Designing a nanobody against a Brevibacillus DUF4258 protein

The target is a DUF4258 domain-containing protein from Brevibacillus: MQLLIMKHVRERMAERCITHDDVVTTIQNGHVVEAKEGRSVYTHGIIRVVATVHNNEMIVVFTVTYVSSYNRKAEALVMKLKITITEAYKILRNQDEETPP

The starting nanobody, numbered sequentially along the chain: QVQLQESGGGLVQAGGSLRLSCAASGSTIKDDLLTWYRQAPGKQREWVATMDDEGEKYYASSVEGRFTLSRDNAKNTVYLQMNSLKPEDTAVYYCNLEADDEAYWGQGTQVTVSS

Modelled complex:
């Protein structure tokens, strides 16, 4: 099974501190809901992935986002600390690693 | 408005070749995901090949080595070169363009491979 993540999706992932492993984990372990045009929405923890599976040979990832509540936390940090959104996500992701669920 | 037009289908003997074209208007093809699907009568639509937004090319195992994608950016067109055609390649071939939240489809072009 090959994973294709489009360039613009990878760039947005980097800006939001979302890793390739986050995407793999979400697809492997997430809740799945079928959507339009053969797409599926995978949700695992804070991460949501929209993807299509081709012939059980390849997965094409169209969108990778955080859930809304996580985005709001990042935006609050931007406002509070006067930092970039990337820096805010980096802080949140580091906190998640230091205080596992 | 994005529109896609497939062309290049037809009747060919097994072992022959055809080149399909997918010309786009209303969008720049190189910035999006362009995919060829095919559908034979009584079967589900199946993935054939994809060119991504970096120009990387991906093929279904059933066509790899026989089919080749290429792109002409000046004409905003992607081509599917189909060599060593087999009767099982007989289908209507559709191009599909996927941008962010939208997917666009052509009307399809018939490919018939006779033995």
């Amino acid at each position: 099974m090959q994973l294709l993540i489009m360039k613009h999706v990878r760039e947005r992932m980097a800006e939001r501190c979302i890793t390739h492993d986050d995407v793999v984990t979400t697809i492997q372990n997430g809740h799945v809901v079928e959507a339009k045009e053969g797409r599926s929405v995978y949700t695992h923890g804070i991460i949501r992935v929209v993807a299509t599976v081709h012939n059980n040979e390849m997965i094409v990832v169209f969108t990778v986002t955080y859930v809304s509540s996580y985005n709001r936390k990042a935006e609050a940090l931007v406002m509070k600390l006067k930092i970039t959104i990337t820096e805010a996500y980096k802080i949140l992701r580091n906190q998640d690693e230091e205080t596992p669920p | 408005q994005v529109q896609l037009q497939e062309s290049g289908g037809g009747l060919v003997q097994a072992g022959g070749s055809l080149r399909l074209s997918c010309a786009a208007s209303g969008s720049t093809i190189k910035d999006d995901l362009l995919t060829w699907y095919r559908q034979a009568p009584g079967k589900q639509r199946e993935w054939v090949a994809t060119m991504d937004d970096e120009g990387e090319k991906y093929y279904a195992s059933s066509v790899e080595g026989r089919f080749t994608l290429s792109r002409d950016n000046a004409k905003n067109t992607v081509y599917l070169q189909m060599n060593s055609l087999k009767p099982e390649d007989t289908a209507v071939y559709y191009c599909n363009l996927e941008a962010d939240d939208e997917a666009y489809w052509g009307q399809g072009t018939q490919v018939t491979v006779s033995s």

All structures here are predicted, and binding outcomes are computed from them rather than measured.

The first nanobody replacement, E98I, is predicted to be neutral, so the starting design remains the current lead. This CDR3 position loses its salt bridge to target R39 but stays against target F62, while binder L33 gains contact with target V60. The salt bridge appears dispensable here.

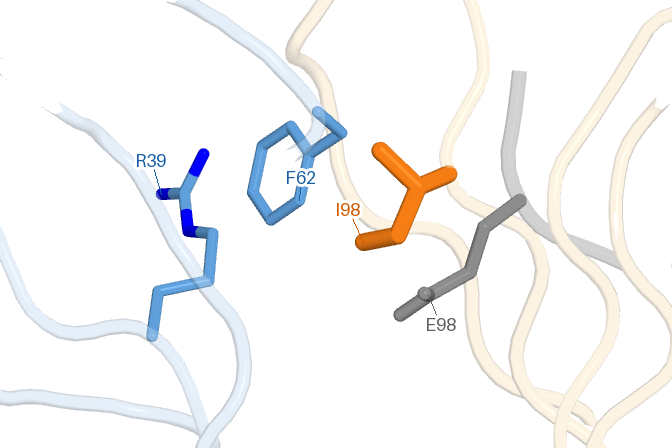
E98I beside target R39 and F62, with the old side chain gray, the new one orange and target residues blue. The close-ups each come from a single predicted structure, whose polar contacts are dashed; the text goes by what most predictions agree on, which may be fewer bonds.

L33I, in CDR1, is expected to reduce affinity. Leucine rests against target M6 and F62, whereas the variant cannot be placed reliably. Isoleucine branches closer to the backbone, which may fit this hydrophobic patch poorly.

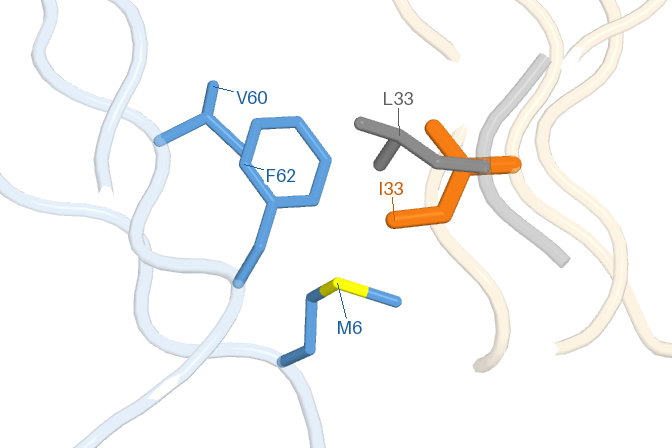
L33I with target M6, V60 and F62.

Together, E98Y and D101Y in CDR3 are computed to be favorable and become the current lead. Y98 gives up the salt bridge to target R39 but offers target F62 an aromatic partner. Y101 loses a backbone hydrogen bond to target K36 and only grazes target R39 and T63. Aromatic packing could explain the gain, though neither replacement is tested alone.

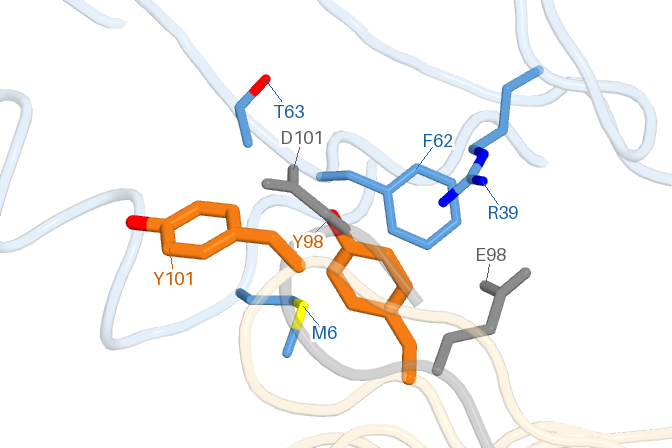
E98Y and D101Y with target M6, R39, F62 and T63.

Combining E54Y and Y59N in CDR2 with Y98Q is predicted to be strongly deleterious. In the current lead, E54 forms a salt bridge with target R10, Y59 skims target E57, and Y98 meets target F62. No reliable complex emerges, so the damage cannot be traced to one replacement.

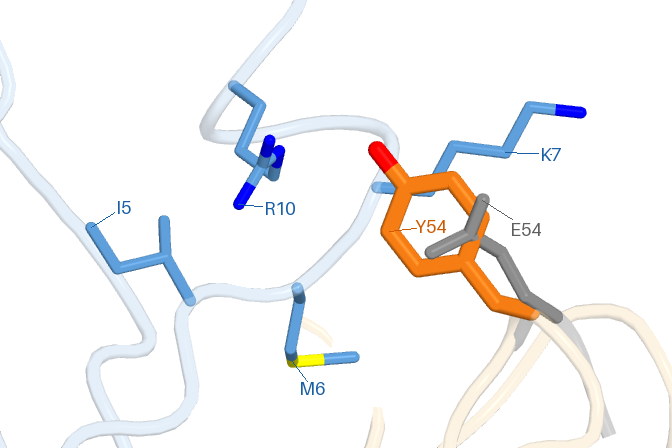
E54Y with target I5, M6, K7 and R10.

T35L, in CDR1, is computed to be unfavorable. Both side chains only brush target H54. Binder Y37 gains a hydrogen bond to that histidine while binder D53 loses one to the backbone of target H8, a trade that does not clearly explain the result.

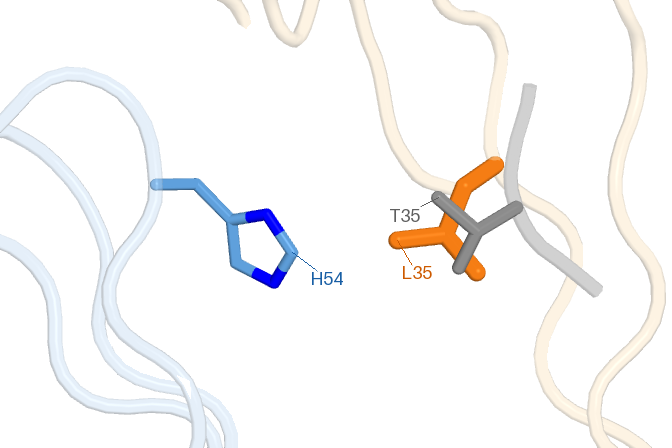
T35L with target H54.

The CDR3 combination A99V, Y101G and A103G is expected to leave affinity about unchanged and is not kept. Position 99 has no stable target contact either way, and the other two stay at the fringe near target R39. The ring of Y101 seems to contribute little.

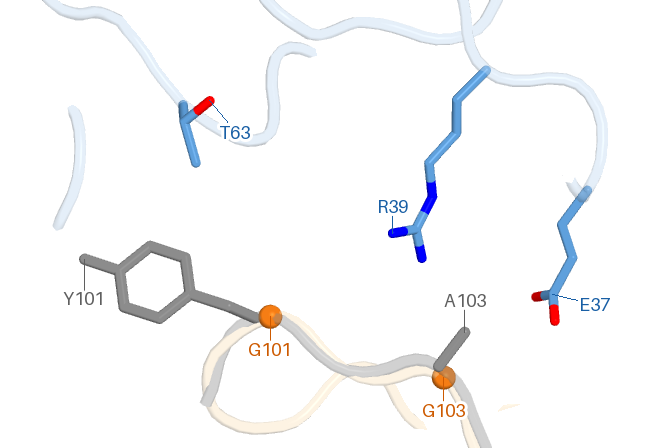
Y101G and A103G with target E37, R39 and T63.

D53R, in CDR2, is expected to reduce affinity sharply. The aspartate lies against target M6 and K7, hydrogen bonding to the backbone of K7 and H8 and to the H8 side chain. Arginine is longer, positive and unable to accept such bonds, which may be why the variant has no dependable placement.

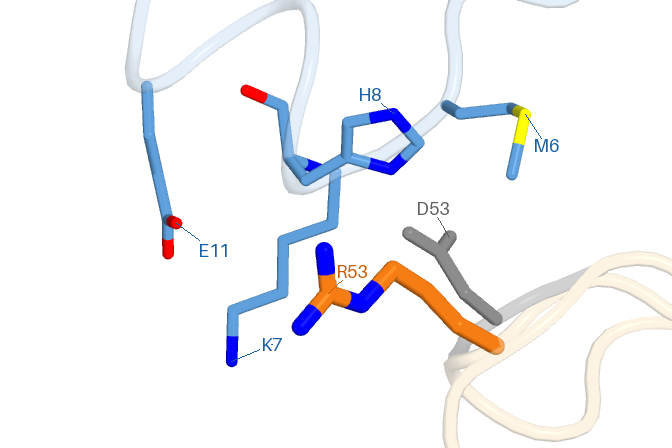
D53R overlaid on the earlier design's pose, with target M6, K7, H8 and E11.

Pairing L33F with the CDR2 replacement D52Y is computed to be highly unfavorable. Beforehand, L33 meets target M6 and F62, and D52 meets target L4. Afterward, the binding arrangement is uncertain. Two added rings may overcrowd this surface.

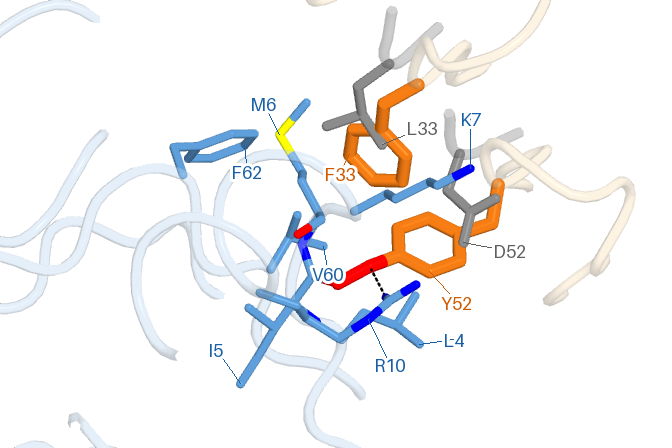
L33F and D52Y with target residues including L4, M6 and F62.

On its own, Y101T is predicted to be neutral, and the current lead stands. Threonine still grazes target R39 but no longer T63, and binder Y58 loses contact with target Q2. Again, tyrosine looks unnecessary at 101.

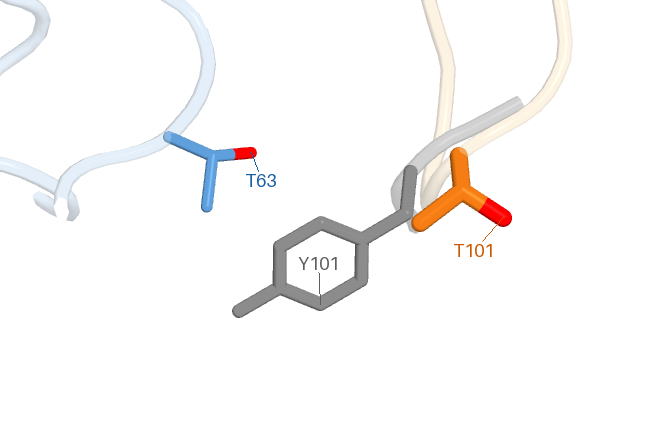
Y101T with target T63.

A variant carrying L33F and the CDR2 replacement T50G is predicted to be deleterious. Phenylalanine reaches target L4 and V60 as well as M6 and F62, while glycine drops faint contacts with target H54 and M58. Binder D52 shifts from target L4 to M6, and binder Y37 trades packing against target H54 for a hydrogen bond. The broader reach may come at the expense of neighboring fit.

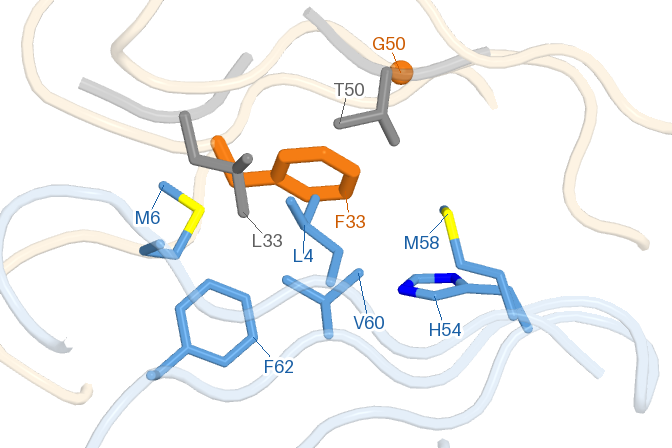
L33F and T50G with target L4, M6, H54, M58, V60 and F62.

A103L, in CDR3, is expected to enhance affinity and joins the current lead. Where alanine hardly reaches target E37 and R39, leucine settles against both, probably using the nonpolar stretches of these charged side chains. Binder Y98 also gains contact with target M6.

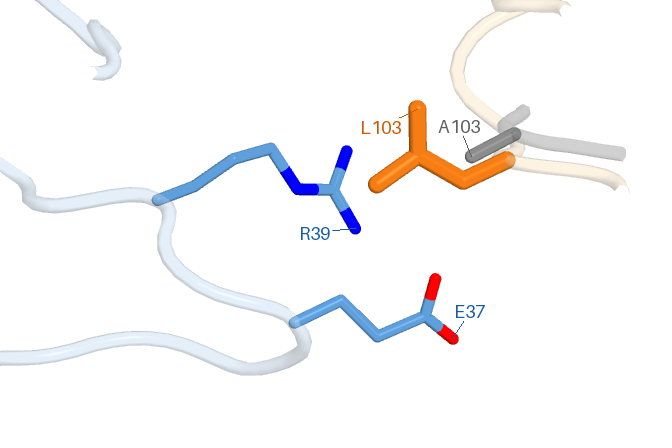
A103L with target E37 and R39.

D52S is predicted to be beneficial and is carried forward. Serine keeps the contact with target L4, and a small, uncharged residue may be easier to bury against leucine. Binder Y101 gains a hydrogen bond to target R12, although binder W47 loses one to target N55 and binder D53 loosens its hold on target K7 and H8.

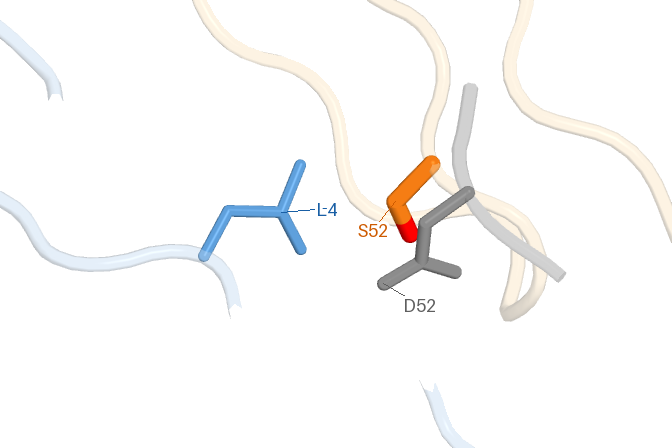
D52S with target L4.

In CDR2, K57L with Y58F is computed to make little difference and is not adopted. Position 57 makes no lasting target contact, and phenylalanine covers target Q2, L4 and M58 just as tyrosine does. The hydroxyl therefore seems optional.

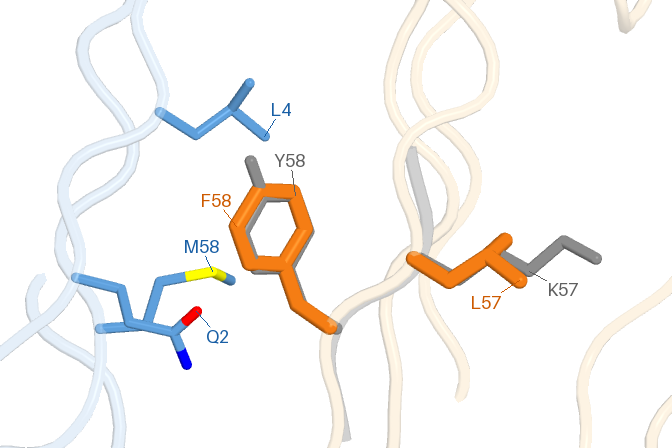
K57L and Y58F with target Q2, L4 and M58.

S52L is expected to reduce affinity greatly. Leucine touches target V60 in addition to L4, but binder Y37, Y58 and Y98 lose their packing against target H54, Q2 and M6, respectively. Although binder L33 and D53 gain contacts, the extra bulk may push the wider interface out of position.

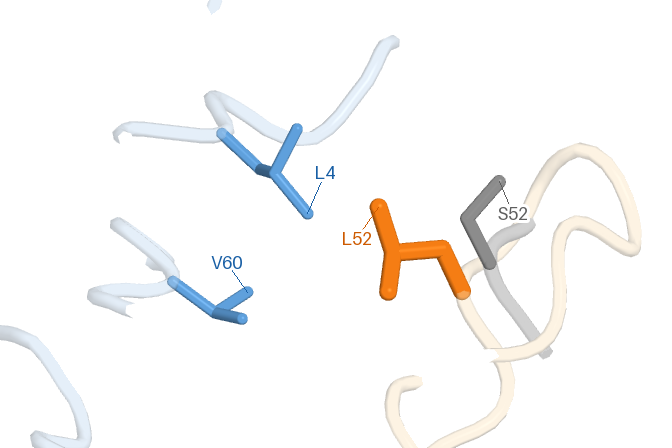
S52L with target L4 and V60.

Made together, D32K, Y101D and L103H are computed to be favorable, and this variant becomes the current lead. The restored D101 forms a salt bridge with target R39 in place of tyrosine's hydrogen bond to target R12. H103 keeps target E37 and exchanges R39 for F62. Position 32, in CDR1, still has no stable target contact, and binder L33 loses target M6. The salt bridge plausibly helps, but the three effects cannot be separated.

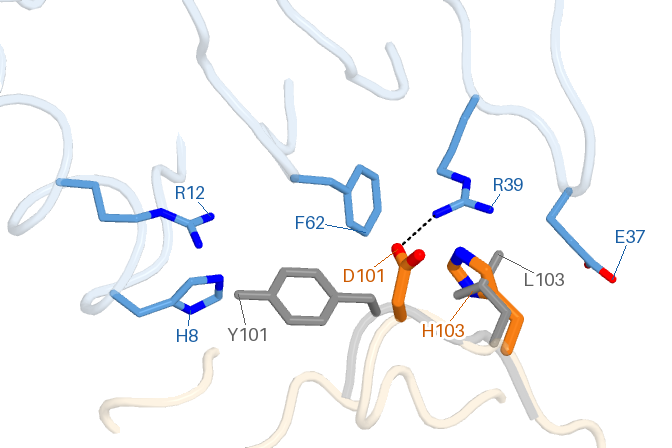
Y101D and L103H with target H8, R12, E37, R39 and F62.

E54D with Y98L is predicted to be deleterious. Both positions keep their target partners, K7 and R10 for D54, and M6 and F62 for L98. However, binder L33 loses target F62, and binder H103 and W105 both lose target E37. The smaller side chains may support the surrounding interface less well.

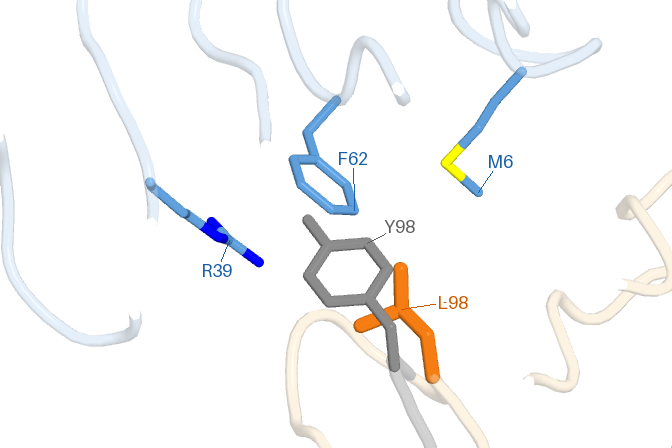
Y98L with target M6, R39 and F62.

H103M is predicted to be neutral, so histidine stays. Methionine keeps target E37 and F62 and adds R39, suggesting that reach matters more here than a particular chemistry.

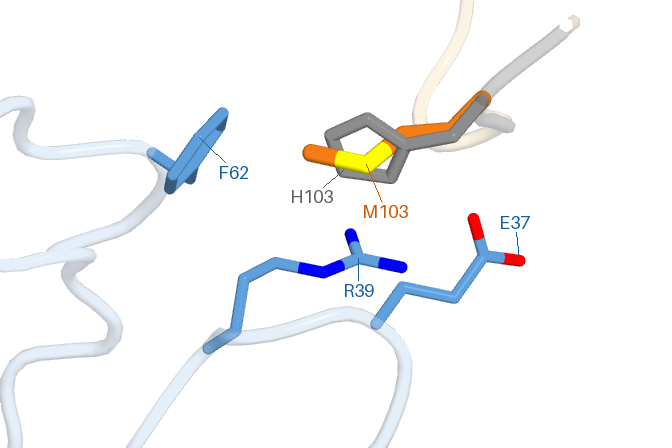
H103M with target E37, R39 and F62.

The pair L33G and Y58D is computed to be strongly unfavorable. It removes the leucine against target F62 and puts a charge where a ring covered target Q2, L4 and M58. No trustworthy complex results, plausibly because so much hydrophobic surface is gone.

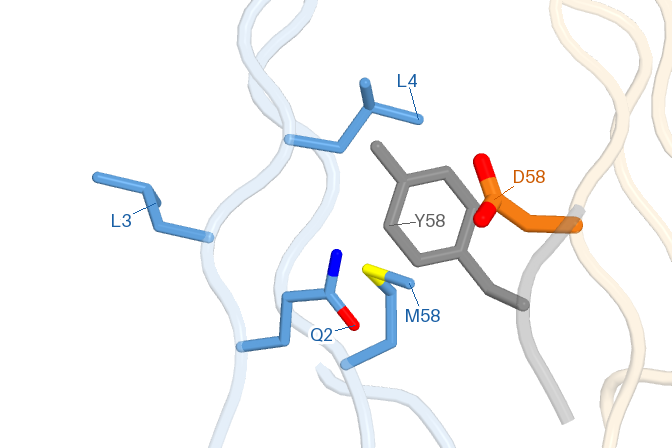
Y58D with target Q2, L3, L4 and M58.

The best design carries D32K, D52S, E98Y and A103H, has a confidently modelled interface, and is predicted to bind far better than the start: QVQLQESGGGLVQAGGSLRLSCAASGSTIKDKLLTWYRQAPGKQREWVATMSDEGEKYYASSVEGRFTLSRDNAKNTVYLQMNSLKPEDTAVYYCNLYADDEHYWGQGTQVTVSS

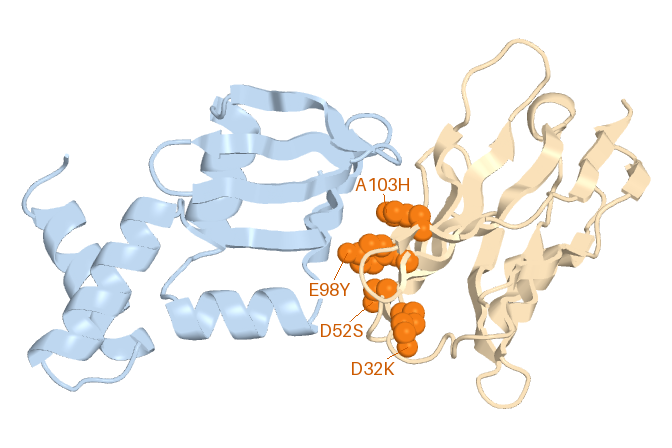
The final complex, with the target pale blue, the binder pale orange and side chains that differ from the start as orange spheres.

The predictions favor a binder that covers the target's hydrophobic L4, M6, M58 and F62 without crowding them. On the nanobody, that means leucine at 33, a small neutral residue at 52, an aromatic ring at 58 and probably tyrosine at 98. Position 103 does best with a side chain long enough to lie against target E37 and either R39 or F62. Binder framework residues complete the interface: Y37 and W47 sit against target H54, while S61 and W105 hydrogen bond to target E57 and E37, respectively.

Around that core, the predictions favor acidic binder residues: D53 for the backbone of target K7, E54 for target R10 and D101 for target R39, although the evidence for those salt bridges comes from combined replacements. They argue against bulk at 52, arginine at 53, leucine at 35 and reshaping L33, and they suggest that an added contact is worth little if it unsettles its neighbors.